The starting design is a 65-residue minibinder that lays its first and third helices against a largely helical face of its target, a DUF1844 domain-containing protein from a Planctomycetota bacterium.

Target sequence: MSDTVPPATFLNFLSGLASQALMQFGEIPSPITGERAVNPAYARYTVQLLEVLAQKTAGNRSPEEETYLMAMLTDLRSRLELLPPAERP

Starting binder sequence: SRPKEDLRRIAIRVIEQFLGATGPEEAERLIREIDRIFADPGLSLAELFRVTAILYYRLAQRAAQ

Backbone model:
């Protein structure tokens, strides 16, 4: 048994996506480069993915899952509003 | 409403999930720090979400080596 492998839960899945989004918003450093960078297109995509997950799981979330997802979306939506308009090549 | 308490419990569970990678001494320090942070009435739910998400990231990275 591995003490270091987290259980496969929706909360842990969301936590991974939260980390990804925070990195793409420049709030935590990349584990590879050690540097912070804003990746607007990827940040926007990750929030859109979370919105899809919120819709697809509506009515099927535990109270803790609901709290975490809503707190996450509240924070990330506010950060998304601070990005410049989407610049797509 | 109990949303901040829900997040605190999630953060504690995150520490417990990664106990093997962190060890009991560090886990105890992290739990005390989480309790201190969550007792601060000036932190919003969104700020506490970030604390919880960053905690998960750090511990998961350590566990992955």
């Amino acid at each position: 048994m591995s003490d270091t492998v987290p259980p496969a839960t929706f909360l842990n899945f969301l936590s991974g996506l939260a980390s990804q989004a925070l990195m793409q918003f420049g709030e935590i450093p990349s584990p590879i480069t050690g540097e912070r960078a804003v990746n607007p297109a990827y940040a926007r995509y990750t929030v859109q993915l979370l919105e899809v997950l919120a819709q697809k799981t509506a009515g099927n979330r535990s109270p803790e899952e609901e709290t975490y997802l809503m707190a996450m979306l509240t924070d990330l939506r506010s950060r998304l509003e601070l990005l410049p308009p989407a610049e797509r090549p | 409403s109990r949303p901040k308490e829900d997040l605190r419990r999630i953060a504690i569970r995150v520490i417990e999930q990664f106990l093997g990678a962190t060890g009991p001494e560090e886990a105890e320090r992290l739990i005390r720090e989480i309790d201190r942070i969550f007792a601060d009435p000036g932190l919003s739910l969104a700020e506490l979400f970030r604390v919880t998400a960053i905690l998960y990231y750090r511990l998961a990275q350590r566990a992955a080596q």

All structures and binding outcomes described here come from prediction, and none has been measured.

On the binder's first helix, Leu7 and Ile10 rest against target Tyr68, while Arg9 and Arg13 form salt bridges with target Glu64. On the third helix, Phe49 lies among target Ala18, Tyr68, Ala71, Met72 and Asp75, Tyr56 covers target Asn12 and Ser15, and Tyr57 reaches the target loop around Pro29. Each variant is made from the best design so far, called the reference, and compared with it. Initially the reference is the starting design.

## Tyr56 to Phe

Consider binder Tyr56 to Phe, which is predicted to leave binding about the same. Phenylalanine keeps the ring but lacks the hydroxyl, and it lies against target Asn12 and Ser15 as tyrosine does. Elsewhere, binder Gln61 loses contact with target Pro31. The hydroxyl appears dispensable, but without a gain the reference keeps Tyr56.

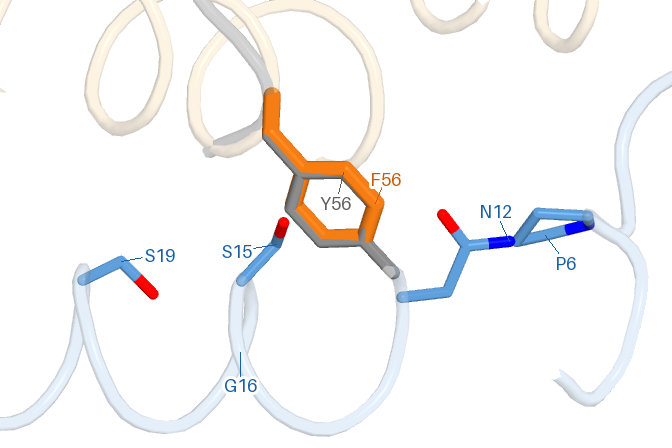
Binder Tyr56 to Phe, with the old side chain in gray, the new one in orange, and target residues including Asn12 and Ser15 in blue. The close-ups each come from a single predicted structure, whose polar contacts are dashed; the text counts only contacts that most of the models share.

## Ile10 to Arg

The binder with Ile10 changed to Arg is predicted to bind far more weakly than the reference. Isoleucine sits against target Leu11, Glu64 and Tyr68, whereas the arginine variant cannot be placed reliably on the target. A long, charged side chain probably suits this partly hydrophobic site poorly, despite the nearby glutamate.

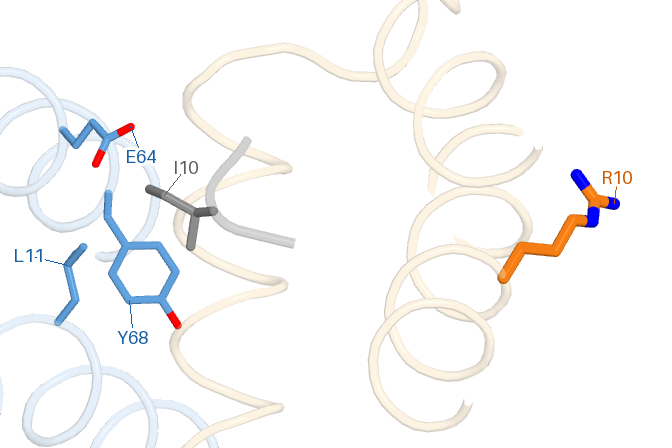
Binder Ile10 to Arg, superimposed on the reference pose beside target Leu11, Glu64 and Tyr68.

## Tyr56 to Leu

The mutation modelled here is binder Tyr56 to Leu, and it appears to impair binding severely. Where tyrosine covers target Asn12 and Ser15, leucine yields no dependable arrangement of the complex. Since phenylalanine is tolerated, the position seems to need a flat aromatic surface, which a branched aliphatic group cannot supply.

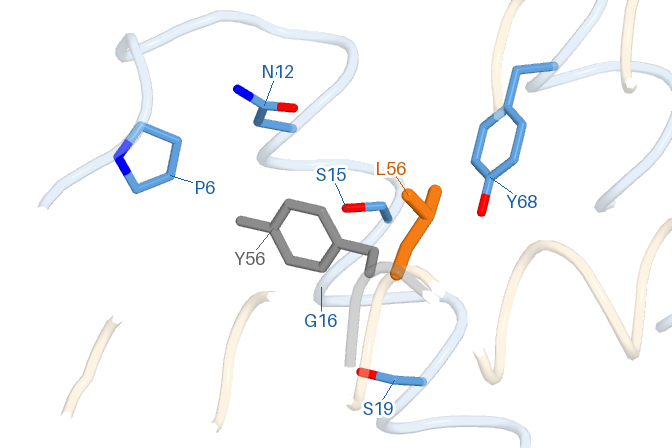
Binder Tyr56 to Leu, with target Pro6, Asn12, Ser15 and Gly16.

## Leu45 to Phe

The Leu45 to Phe form of the binder is expected to grip the target much less tightly. Leucine, on the third helix, touches target Ala71, and phenylalanine reaches target Thr67 as well. These contacts do not explain the decline, although the bulkier ring may be hard to accommodate.

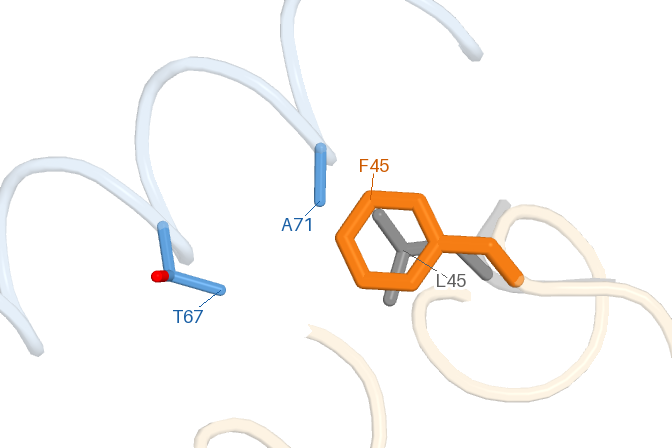
Binder Leu45 to Phe, beside target Thr67 and Ala71.

## Phe49 to Glu

Computationally, the binder carrying Phe49 to Glu compares very unfavorably with the reference. The ring that lies among target Ala18, Tyr68, Ala71, Met72 and Asp75 is gone, and no trustworthy binding mode emerges. Glutamate would bring a negative charge into a mostly nonpolar site next to an aspartate, which is likely to be costly.

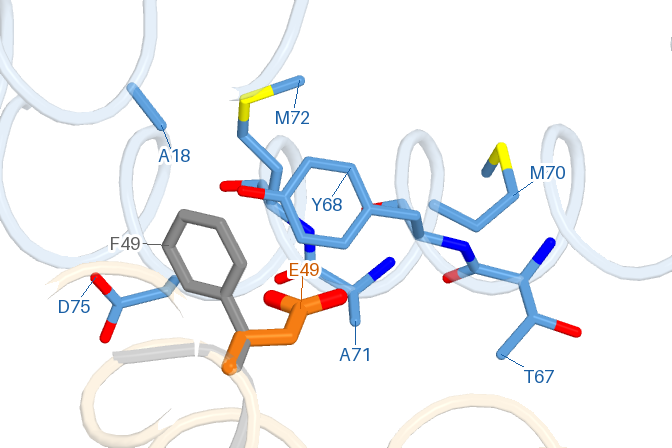
Binder Phe49 to Glu, overlaid on the reference pose among target Ala18, Tyr68, Ala71, Met72 and Asp75.

## Ile10 to His

The computed result for binder Ile10 to His is much weaker binding. Histidine retains the contacts with target Leu11 and Tyr68 and forms a hydrogen bond to target Ser15. However, it no longer touches target Glu64, and binder Tyr56 loses its contact with target Asn12. The new bond perhaps fails to repay the cost of burying a polar ring in place of isoleucine.

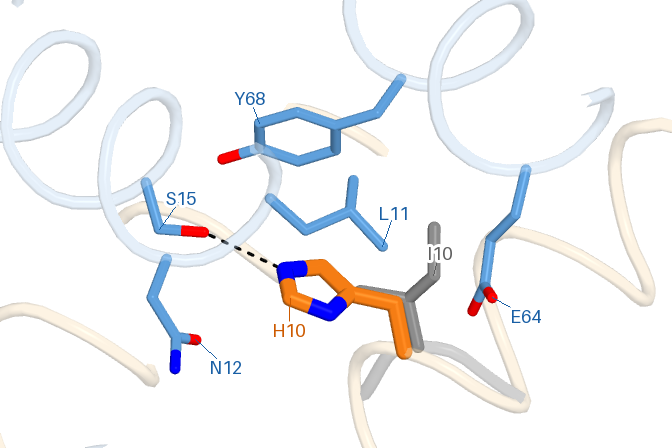
Binder Ile10 to His, with target Leu11, Asn12, Ser15, Glu64 and Tyr68.

## Phe49 to Leu

Consider binder Phe49 to Leu, which worsens predicted binding sharply. Leucine still meets target Tyr68, Ala71 and Met72 but falls short of Ala18 and Asp75. Binder Tyr56 gains a contact with target Gly16, while binder Gln61 parts from target Pro31. Hydrophobic character alone seems insufficient, and the site probably needs the full span of the ring.

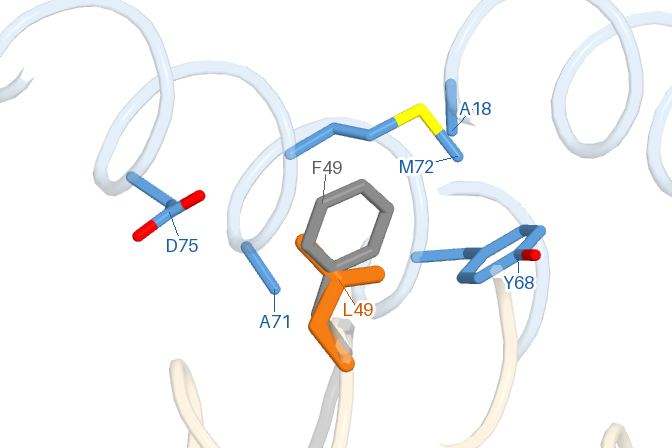
Binder Phe49 to Leu, among target Ala18, Tyr68, Ala71, Met72 and Asp75.

## Thr52 to Met

With Thr52 changed to Met, the binder is a far weaker predicted partner than the reference. Both side chains lean on target Tyr68 from the third helix, and the variant even adds a hydrogen bond from the backbone of binder Ala53 to target Ser19. The contacts offer no clear cause, though methionine may be too long or flexible for the space.

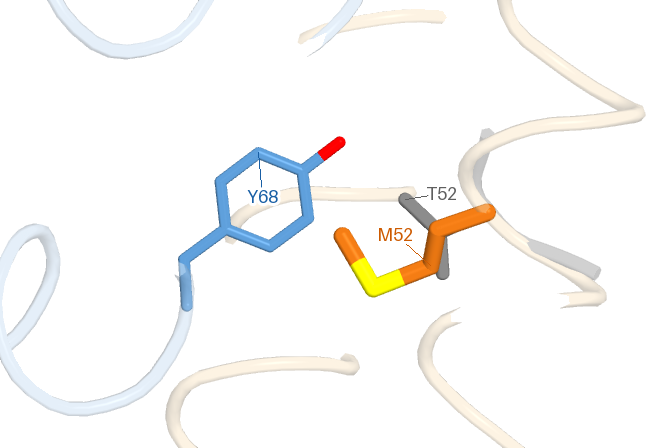
Binder Thr52 to Met, next to target Tyr68.

## Ile10 to Tyr

What is modelled in this case is binder Ile10 to Tyr, and it appears to enhance binding. Tyrosine gives up isoleucine's contact with target Glu64 but preserves the packing against Leu11 and Tyr68, adding hydrogen bonds to target Asn12, Ser15 and the backbone of Leu11. It thus seems to satisfy both the nonpolar and the polar parts of the site.

Elsewhere, binder Asp6 trades its hydrogen bond to target Thr67 for contact with Glu64, while binder Leu45 and Ala46 pick up target Thr67 and Thr74, respectively. This variant becomes the reference.

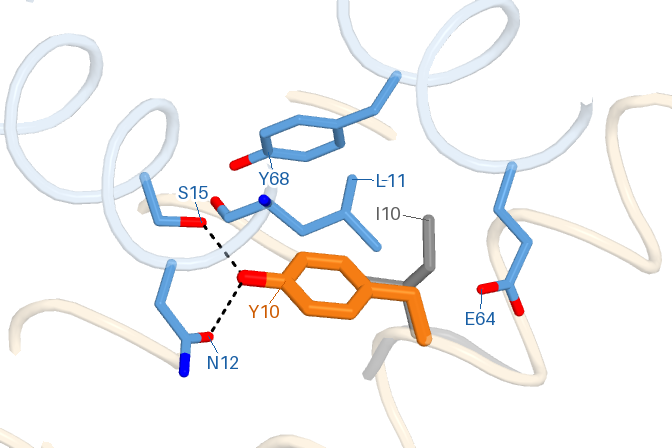
Binder Ile10 to Tyr, with target Leu11, Asn12, Ser15, Glu64 and Tyr68.

## Tyr10 to Phe

The Tyr10 to Phe form of the binder is predicted to hold the target less tightly. The ring still rests on target Leu11 and Tyr68, but the hydrogen bonds to Asn12, Ser15 and the Leu11 backbone disappear. Because only the hydroxyl is removed, the comparison suggests that its bonds contribute to the advantage of tyrosine. Tyr10 is retained.

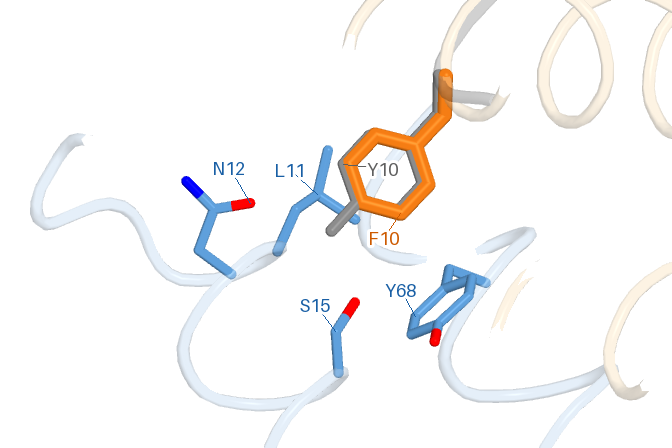
Binder Tyr10 to Phe, with target Leu11, Asn12, Ser15 and Tyr68.

## Thr52 to Ile

Computationally, the binder carrying Thr52 to Ile binds more favorably than the reference. Isoleucine contacts target Tyr68, as threonine does. Binder Tyr10 gains a hydrogen bond to the backbone of target Asn12 and binder Leu7 gains contact with target Thr67, while binder Leu45 releases target Thr67 and Ala71.

Isoleucine keeps threonine's branch at the beta carbon but is wholly nonpolar. Given the poor result with unbranched methionine, albeit before Tyr10 was present, shape probably matters alongside hydrophobicity. The reference now carries Tyr10 and Ile52.

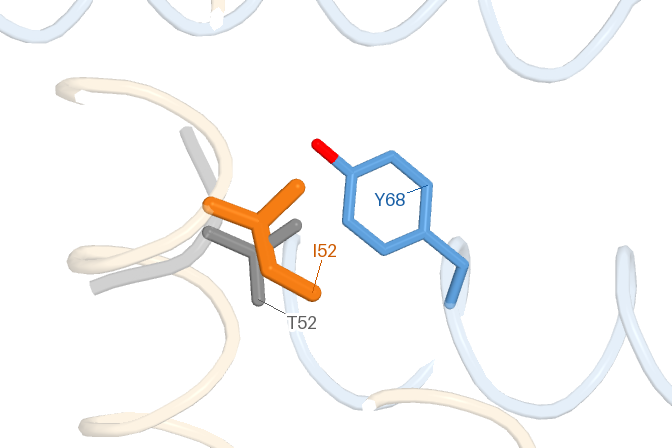
Binder Thr52 to Ile, next to target Tyr68.

## Tyr56 to Phe, alongside Tyr10 and Ile52

The computed result for binder Tyr56 to Phe in this background is essentially unaltered binding. Either ring covers target Asn12 and Ser15, so the hydroxyl again seems to add little, in contrast to that of binder Tyr10. The reference is unchanged.

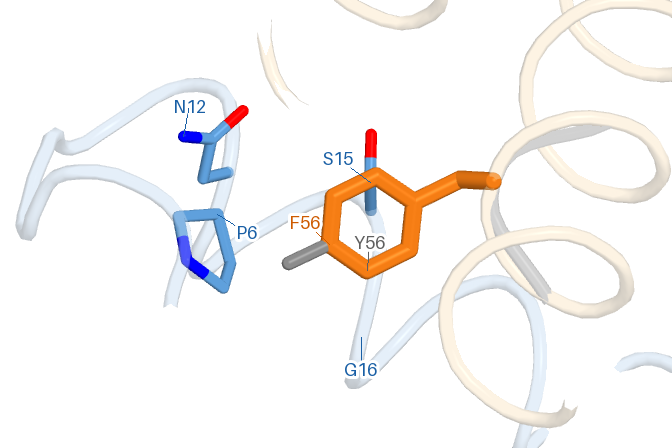
Binder Tyr56 to Phe, with target Pro6, Asn12, Ser15 and Gly16.

## Tyr56 to Lys

Consider binder Tyr56 to Lys, which is expected to worsen binding greatly. Lysine touches target Ser15 but not Asn12. Binder Phe18 and Tyr57 lose their respective contacts with target Pro6 and Ser19, and binder Asp6 comes near the like charge of target Glu64. New contacts from binder Arg50 to target Asp75 and from binder Gln61 to target Pro31 evidently do not compensate. As with leucine, the missing ring is the likely cause.

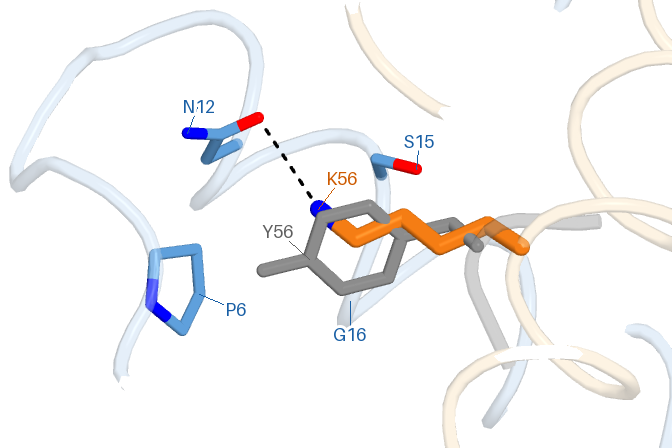
Binder Tyr56 to Lys, with target Pro6, Asn12, Ser15 and Gly16.

## Phe49 to Asp

The binder with Phe49 changed to Asp is predicted to be far weaker than the reference. Phenylalanine bridges target Ala18 and the helix bearing Tyr68 and Met72, whereas the variant's position on the target is uncertain. Aspartate presumably combines the drawbacks of glutamate and leucine, being both charged and too small.

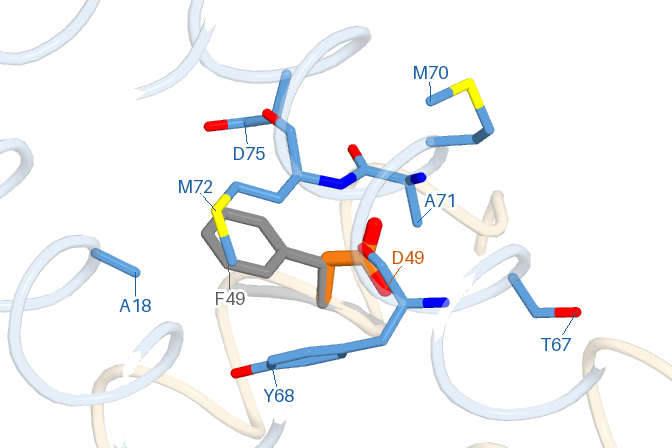
Binder Phe49 to Asp, superimposed on the reference pose among target Ala18, Tyr68, Ala71, Met72 and Asp75.

## Asp6 to Ala

The mutation modelled here is binder Asp6 to Ala, and it appears to leave binding largely unaffected. Both residues touch target Glu64 from the first helix, which suggests that the carboxylate offers little net benefit in this reference. The mutation is not carried forward.

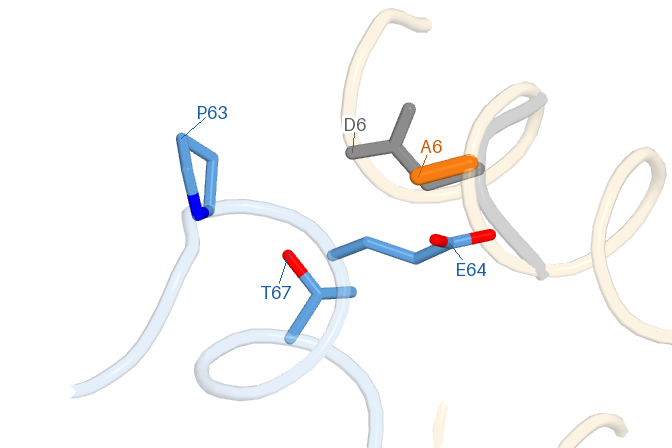
Binder Asp6 to Ala, near target Pro63, Glu64 and Thr67.

## Pro3 to Phe

The Pro3 to Phe form of the binder grips the target far less tightly in the prediction. Proline only grazes target Thr67, yet the variant has no reliably defined placement. So slight a contact does not account for the loss. Proline may help define the start of the first helix, or the large ring may obstruct its approach.

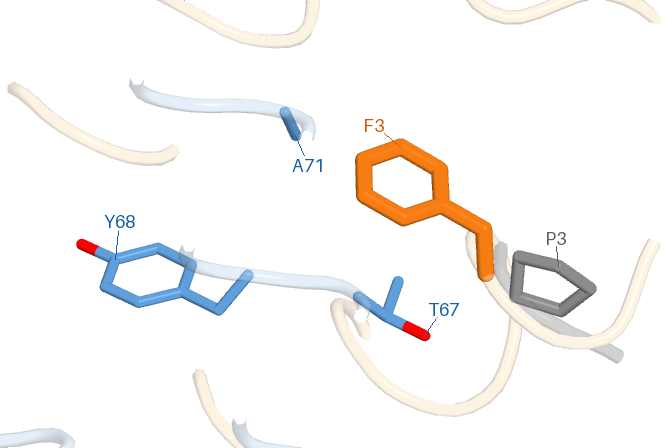
Binder Pro3 to Phe, overlaid on the reference pose near target Thr67, Tyr68 and Ala71.

## Val51 to Pro

Computationally, the binder carrying Val51 to Pro compares favorably with the reference. Neither residue makes lasting contact with the target. Nearby, however, binder Phe49 gains target Leu22 and Leu76 and binder Leu45 regains target Thr67, while binder Ala46 loses target Asp75. Proline usually disturbs a helix, and here it may adjust the third helix so that Phe49 seats more fully. The mutation is kept.

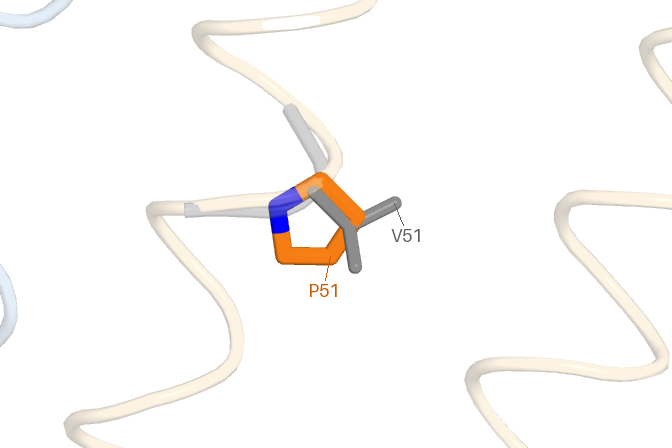
Binder Val51 to Pro, with no target residue close enough to be drawn.

## The resulting design and the target's preferences

The best design overall combines Ile10 to Tyr, Thr52 to Ile and Val51 to Pro. It is predicted to bind far better than the starting design, and its interface is modelled with confidence.

Final binder sequence: SRPKEDLRRYAIRVIEQFLGATGPEEAERLIREIDRIFADPGLSLAELFRPIAILYYRLAQRAAQ

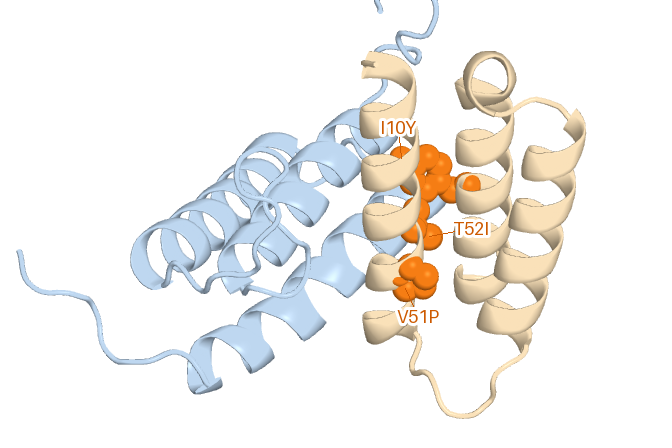
The whole final complex, with the target in pale blue, the binder in pale orange, and binder Tyr10, Pro51 and Ile52 as orange spheres.

The predictions favor an interface carried by aromatic side chains at binder positions 10, 49 and 56. Position 10 does best with tyrosine, whose ring meets target Leu11 and Tyr68 while its hydroxyl reaches Asn12 and Ser15. Position 49 favors phenylalanine, spanning the hydrophobic site around target Ala18, Leu22, Met72 and Leu76. Position 56 accepts tyrosine or phenylalanine. In support, position 52 prefers the branched, nonpolar isoleucine against target Tyr68, and proline is favored at positions 3 and 51, probably for indirect reasons. Position 6 tolerates alanine. Binder Arg13, Arg50 and Tyr57 also engage the target, but no variant tests their importance.

The predictions disfavor arginine or histidine at binder position 10, acidic residues or leucine at 49, and leucine or lysine at 56. They also argue against adding bulk indiscriminately, since phenylalanine at 3 or 45 and methionine at 52 all weaken modelled binding greatly.